Student: How does a binder grip a site where greasy side chains sit among acids, polar groups and exposed strand backbone? The target is a catechol 2,3-dioxygenase-like lactoylglutathione lyase family enzyme, and the binder is a nanobody.

Target sequence: MDWKLEVVIVPVSDVDRAKAFYADTLGFTVDTDHSAGDSFRVVQVTPPGSACSIVFGHGMGLSHTPGSLKGCQLVVSDIQAAHAHLEANGVANSGPQHFENGTMTPGPDPQDQDYGSFIFFDDPDGNTWAIQQVKRSAR

Starting nanobody: QLQLVESGGGLVQAGGSLRLSCTASGSTSGMGWFRQGPGKEREFVAYILVRSGTTYYADSVKGRFTISRDNAKNTLYLQMNSLKSEDTAVYYCAANSSGKTIKEVWGKGTRVTVSS

Structure prediction before any mutation:
Amino acid sequence: MDWKLEVVIVPVSDVDRAKAFYADTLGFTVDTDHSAGDSFRVVQVTPPGSACSIVFGHGMGLSHTPGSLKGCQLVVSDIQAAHAHLEANGVANSGPQHFENGTMTPGPDPQDQDYGSFIFFDDPDGNTWAIQQVKRSAR
Amino acid sequence: QLQLVESGGGLVQAGGSLRLSCTASGSTSGMGWFRQGPGKEREFVAYILVRSGTTYYADSVKGRFTISRDNAKNTLYLQMNSLKSEDTAVYYCAANSSGKTIKEVWGKGTRVTVSS
């Protein structure tokens, strides 16, 4: 099997607000933004360097509760840079954290291991995201 | 600039089938079909994201209509089966141009009439 995850639907209540957050605040590339009056809107954005995109909108024939997507994960090469980016754009976030002795502990992973450092943040509707650091192991 | 030309509309009896086509003159990131019935606002029918091939359908057409695209011909299709009188409308092809600045473009429409 050569399976690829291509699209994740992110359920939102306000498409303009979601677009501003993912595109302007997080810096995701807008691939598609199409509307038909007030009854239909589809927005597709792609994190830089990802083959997988996220899609949000309304009137697409999908049933979902805004904010119900929990635990999506992004990977970055530099967790401190990701933290600085969130801070500079006013995104409430956990700051860097790591898992130690069964407990999430403040600060980046002291061993600087791939997948050892986390940042958590929510989008405006309460969909939850995690960021993990992978310095250069994935190809 | 990007132009869209629809074809394939016509008169068909209820329960019948019809295939609409829309040829794009340039690159697109998404394409879709929309329709406007007598006295109604334009409504969503089906949409395809060009890069992934992901499709979306309005509830009223799921299971009866199929959207598809031929990349080589730059042509969007709508296969409409089990047609009902409520499917009577002008059908519009629409697309987003691809590139740094995405732009919404609409065709002139093709009329579909479903008779009982």

Tutor: It has to cover the nonpolar surface while giving any polar groups it buries a partner. The structures and binding effects here are all predictions, so experiments might show something different. Numbering runs sequentially along each chain, with no antibody scheme, and residues are the nanobody's unless marked as the target's.

Student: T54 only grazes target V7. Would you estimate that T54I improves, impairs or maintains binding?

Tutor: It likely maintains it. Isoleucine rests against target V7, but trading a hydroxyl for more hydrocarbon seems to buy little. The starting design remains the parent, the best so far, on which each variant is built.

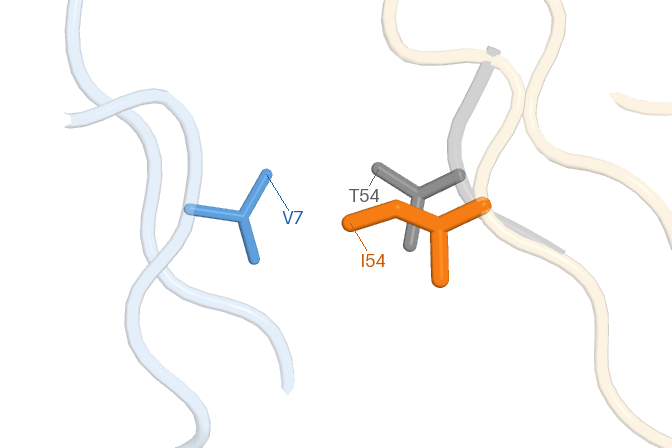
T54I beside target V7, with the old side chain gray, the new one orange and target residues blue. The close-ups each come from a single predicted structure, whose polar contacts are dashed; only those that persist from model to model count as bonds in the text.

Student: Y47 lies against target T32, H34, F40 and V42, and hydrogen-bonds to that histidine. Would Y47T be expected to raise or lower binding?

Tutor: Lower it, most likely. Threonine hardly reaches target H34, F40 and V42, and hydrogen bonds from S29, K62 and N96 disappear, despite new contacts from M31 and F34. It is probably too short to replace the ring.

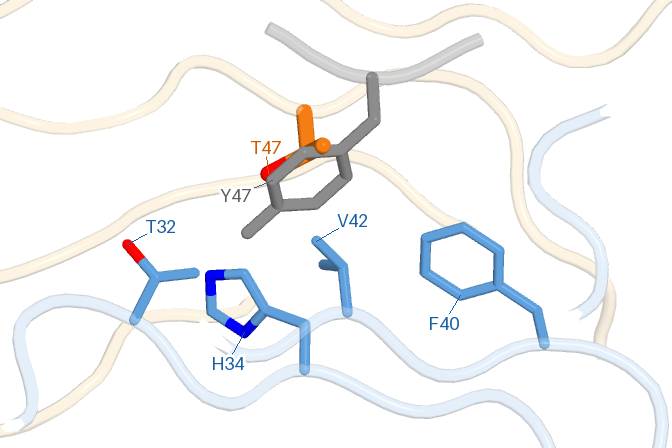
Y47T with target T32, H34, F40 and V42.

Student: G30 skims target T32, and S52 skims target E6 and V7. If the parent acquires G30L and S52G, which way does predicted binding move?

Tutor: Sharply downward, most likely. No reliable bound arrangement emerges, so there are no contacts to interpret, and neither swap can be blamed alone.

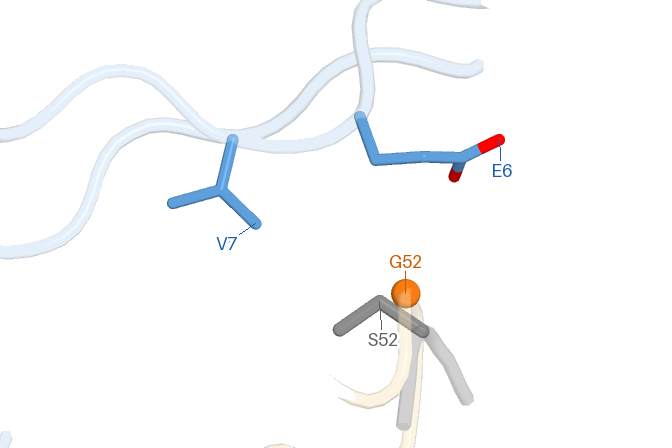
S52G, laid onto the parent's pose, near target E6 and V7.

Student: S29 hydrogen-bonds to target T32 and the backbone of target D31. What would you expect S29Q to do to binding?

Tutor: Probably strengthen it, and this becomes the parent. Glutamine keeps the backbone bond and leans on target D31, giving up the bonds to target T32. The V50 backbone also gains a bond to target Q44, so the benefit may come partly from resettling nearby.

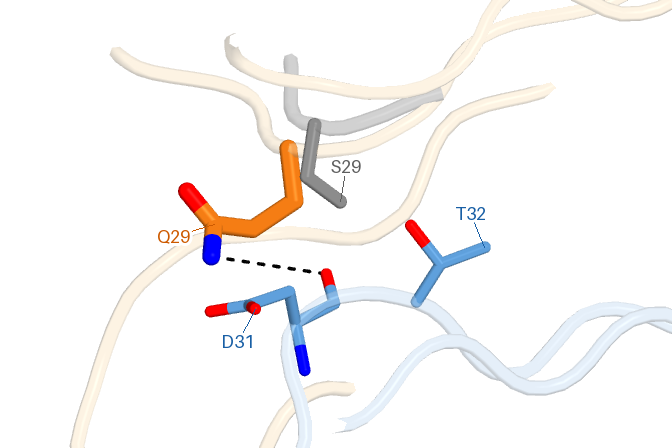
S29Q beside target D31 and T32.

Student: Q29 engages target D31, while N96 touches target T32 and D33 and bonds to the latter's backbone. Do Q29S and N96V together do anything to modelled binding?

Tutor: Yes, they are predicted to strengthen it greatly, and both carry forward. S29 returns to target T32, V96 sits against target H34, and F44 and L49 gain nonpolar contacts. With serine restored, this parent differs from the start only by N96V, which therefore accounts for its advantage over the start. A compact nonpolar group probably suits the histidine ring.

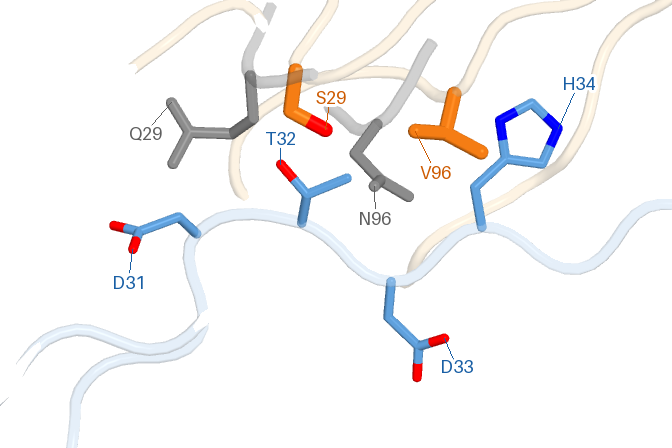
N96V and Q29S along target D31, T32, D33 and H34.

Student: In this parent T54 rests on target V7. Is binding expected to be lost with T54W?

Tutor: Yes, predicted binding declines steeply. Tryptophan scarcely meets target V7, and L49 loses contact with target V42 and Q44. The large ring may disturb its neighbors' fit.

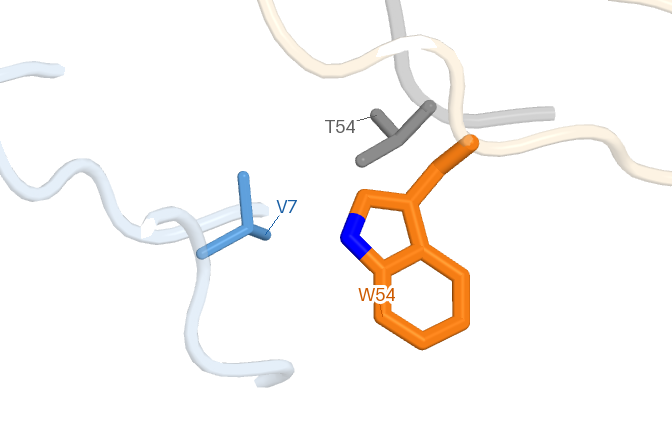
T54W beside target V7.

Student: Y47 bonds to target H34 and covers it along with target F40 and V42. Is Y47F predicted to improve, impair or maintain binding?

Tutor: It likely impairs it severely, and the nanobody can no longer be placed with confidence. Only the hydroxyl is removed, which suggests that its bond to target H34 is an anchor.

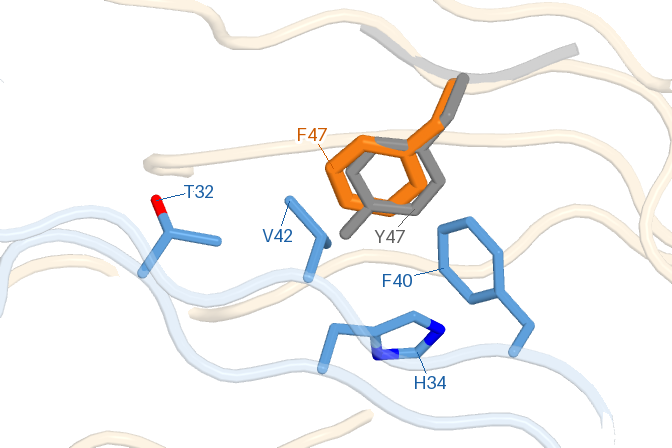
Y47F with target T32, H34, F40 and V42.

Student: V96 sits against target H34. Relative to the parent, would V96D be expected to raise or lower binding?

Tutor: Lower it a great deal, most likely. Aspartate bonds to target H34 and the backbone of target D33 and H34, while R51 and S52 lose contacts. The new bonds may not repay the cost of stripping water from a charge near an acidic stretch of the target.

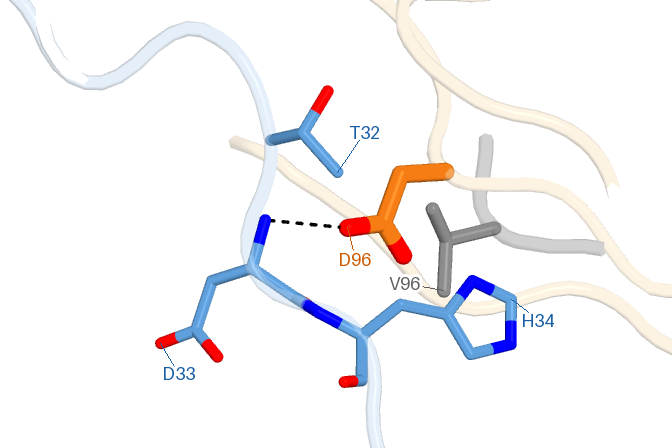
V96D beside target T32, D33 and H34.

Student: S52 now hydrogen-bonds to target Q44. Where would computed binding move with S52L?

Tutor: Far downward, most likely. Leucine reaches target V7 but cannot make that bond, and R51 no longer nestles against target Q44 and T46. A small polar group seems to serve this spot better.

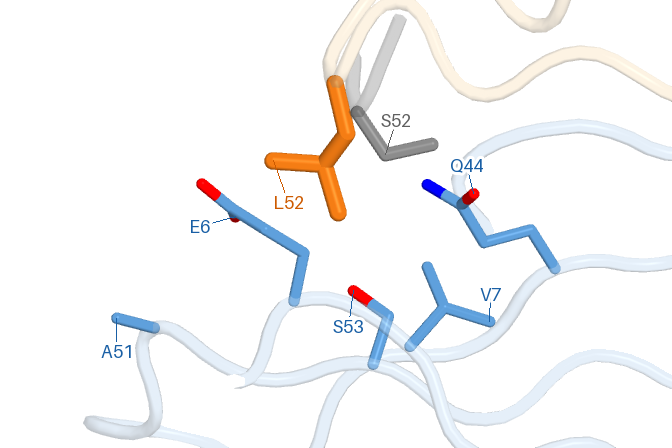
S52L among target E6, V7, Q44, A51 and S53.

Student: S29 touches target T32 and bonds to it through its own backbone, and S52 bonds to target Q44. What do you expect from S29G with S52N?

Tutor: Much weaker binding is predicted. Glycine keeps the backbone bond, and asparagine bonds to target E6, Q44 and S53 while touching target V7. However, L49 leaves target V42 and T54 leaves target V7. Lost packing or a floppier loop could outweigh the added bonds, but the swaps' effects cannot be separated.

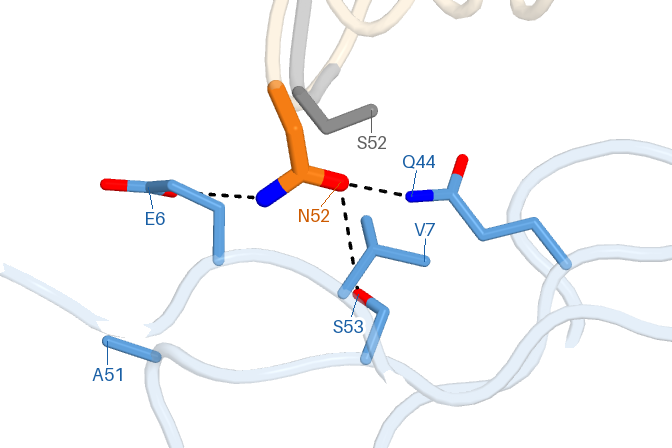
S52N among target E6, V7, Q44, A51 and S53.

Student: G30 lightly brushes target T32 and H34. Does G30T do anything to predicted binding at all?

Tutor: Yes, it is expected to weaken it greatly, leaving no dependable pose. Perhaps there is no room for a side chain, or the loop needs a backbone shape that glycine allows.

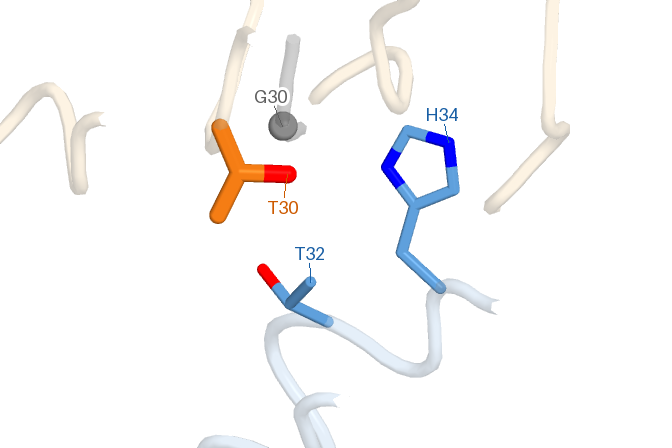
G30T near target T32 and H34.

Student: Back to T54, which rests on target V7. What is your estimate for T54A?

Tutor: It is predicted to impair binding badly. Alanine hardly reaches that valine, and R51 slips off target Q44. Since tryptophan also fares poorly and isoleucine is tolerated in the starting design, a medium, branched side chain seems to fit.

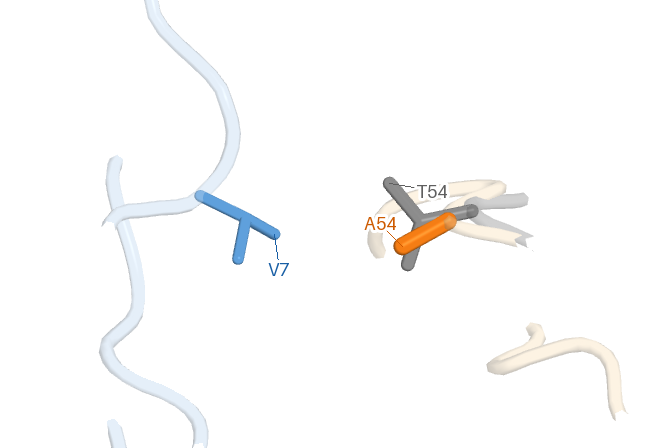
T54A beside target V7.

Student: I102 lies against target D33. Would I102G be predicted to raise or lower binding?

Tutor: Raise it, most likely, making this the new parent. Glycine has no lasting contact with the target, so new contacts do not explain the gain. Removing a greasy group from beside a carboxylate may leave that charge better hydrated.

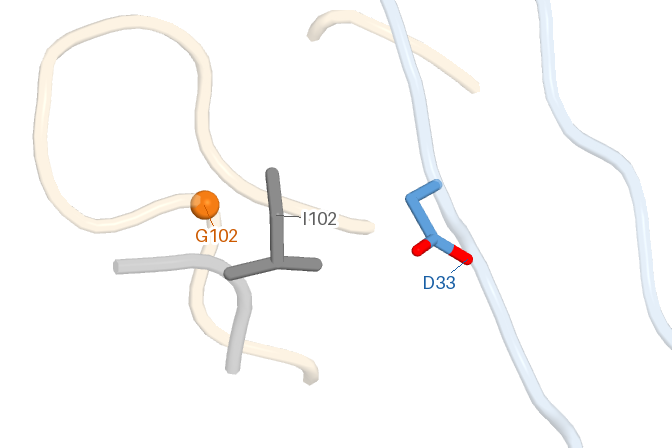
I102G beside target D33.

Student: G30 makes only glancing contact with target T32 and H34. If this parent acquires G30R, which way does modelled binding go?

Tutor: Steeply downward, most likely, with no trustworthy complex. The earlier variants that replace this glycine behave the same way, which supports a need for its small size or backbone freedom.

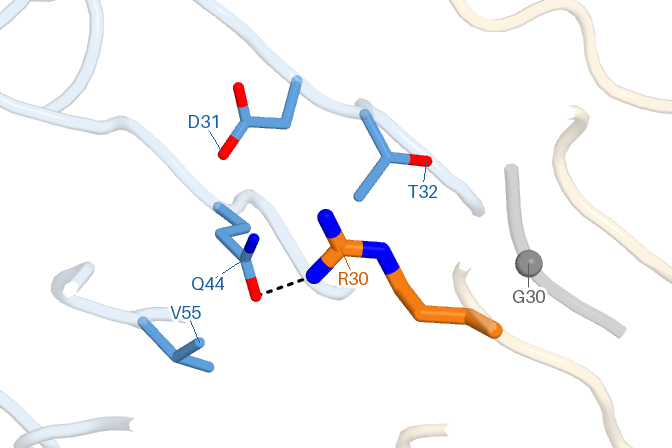
G30R with target D31, T32, Q44 and V55.

Student: Y56 covers target I9, M60 and L62, and V96 meets target H34. What would Y56R with V96L be expected to do to binding?

Tutor: Probably weaken it greatly, and no convincing pose appears. Arginine would bring charge to a greasy patch, and leucine might crowd the histidine, but either or both could be responsible.

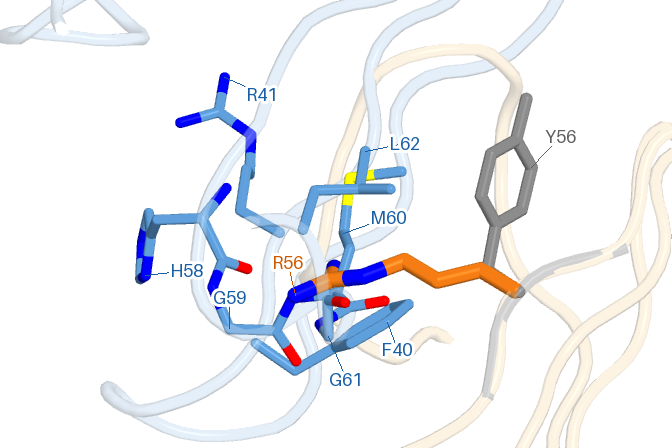
Y56R, laid onto the parent's pose, near target F40, M60, G61 and L62.

Student: Take Y56 alone, on target I9, M60 and L62. Does Y56F do anything to computed binding?

Tutor: Not really; it is predicted to be neutral, so the parent stays. Phenylalanine covers the same residues, though T54 loses touch with target V7. Here the ring appears to do the work and the hydroxyl is dispensable, unlike at position 47.

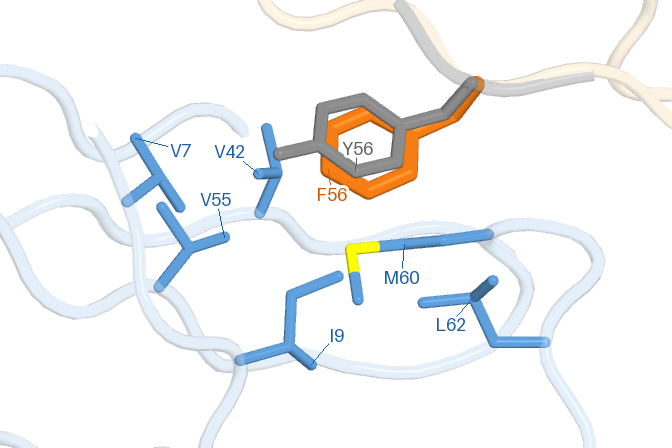
Y56F with target V7, I9, M60 and L62.

Student: Y47 still bonds to target H34 and contacts target F40 and V42. Is binding predicted to be lost with Y47I?

Tutor: Yes, modelled binding falls a long way. Isoleucine retains only target V42, and the nanobody shifts, bringing S29 and G30 to target D31 while F44 leaves target M60. Nonpolar bulk apparently cannot stand in for a ring bearing a hydroxyl.

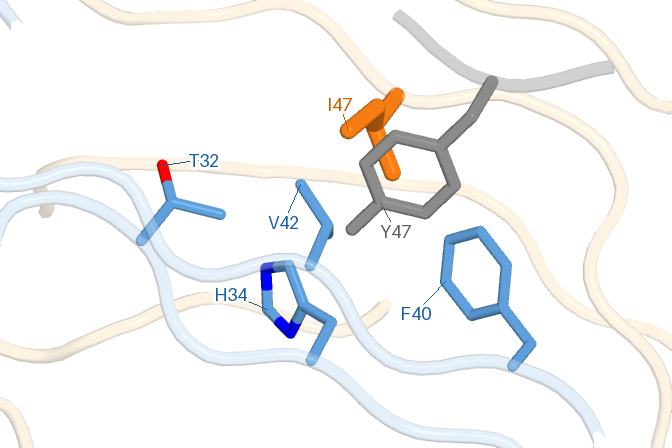
Y47I with target T32, H34, F40 and V42.

Student: Y56 lies on target I9, M60 and L62, while E104 touches and hydrogen-bonds to target H34. Are Y56W and E104M together expected to improve, impair or maintain binding?

Tutor: They likely impair it heavily. Tryptophan trades target I9 for target V42 and V55. Methionine leaves the histidine for target S35, A36 and F40, and new backbone bonds form, while S29 loses its bond to target T32. The lost contacts may matter more than those gained, though neither swap is isolated.

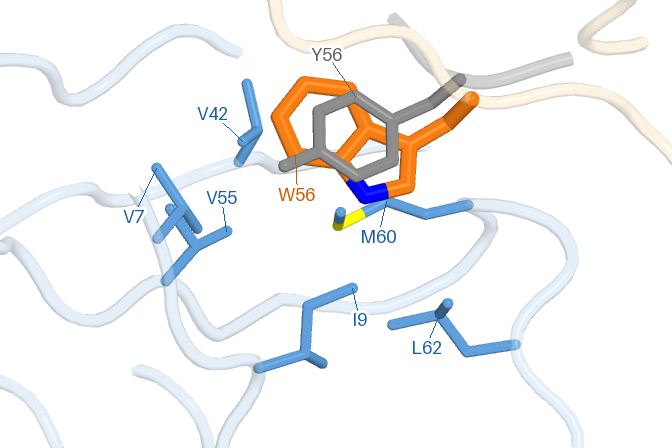
Y56W with target I9, V42, V55, M60 and L62.

Student: Which design ranks highest overall?

Tutor: The one carrying N96V and I102G. It is predicted to bind far better than the start, with a confidently modelled interface.

Its sequence: QLQLVESGGGLVQAGGSLRLSCTASGSTSGMGWFRQGPGKEREFVAYILVRSGTTYYADSVKGRFTISRDNAKNTLYLQMNSLKSEDTAVYYCAAVSSGKTGKEVWGKGTRVTVSS

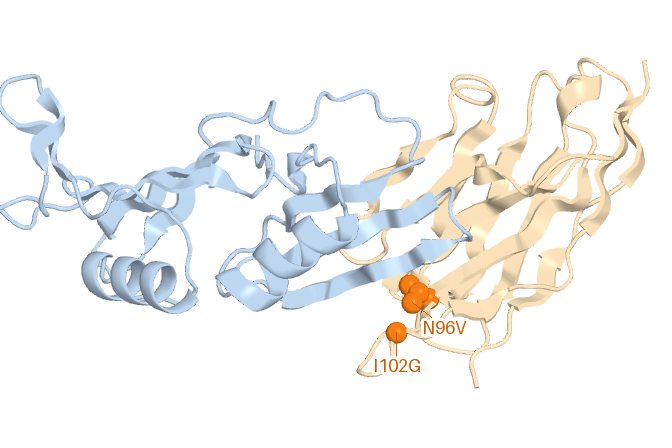
The whole final complex, with the target pale blue, the nanobody pale orange and the changed positions, N96V and I102G, as orange spheres.

Student: So what does this target want from a binder?

Tutor: The predictions favor surrounding target H34, with Y47 supplying both ring and hydroxyl, V96 a compact nonpolar surface and E104 a hydrogen bond. They favor tyrosine or phenylalanine at 56 over target I9, M60 and L62, while F34, F44 and W106 cover nonpolar surface around target A36, F40 and M60. L49 lies across target T32, V42, Q44 and V55. On the polar side, R51 forms a salt bridge with target D31, and a small S52 bonds to target Q44. Positions 34, 44, 49, 51 and 106 are never swapped, so their roles rest on modelled contacts alone.

The predictions also favor glycine at 30, a medium branched residue at 54, and glycine over isoleucine at 102, beside target D33. They argue against aspartate at 96, leucine at 52, a very large or very small residue at 54, and replacing Y47. Extra hydrogen bonds alone are a poor guide, since several variants gain them and still have much weaker predicted binding.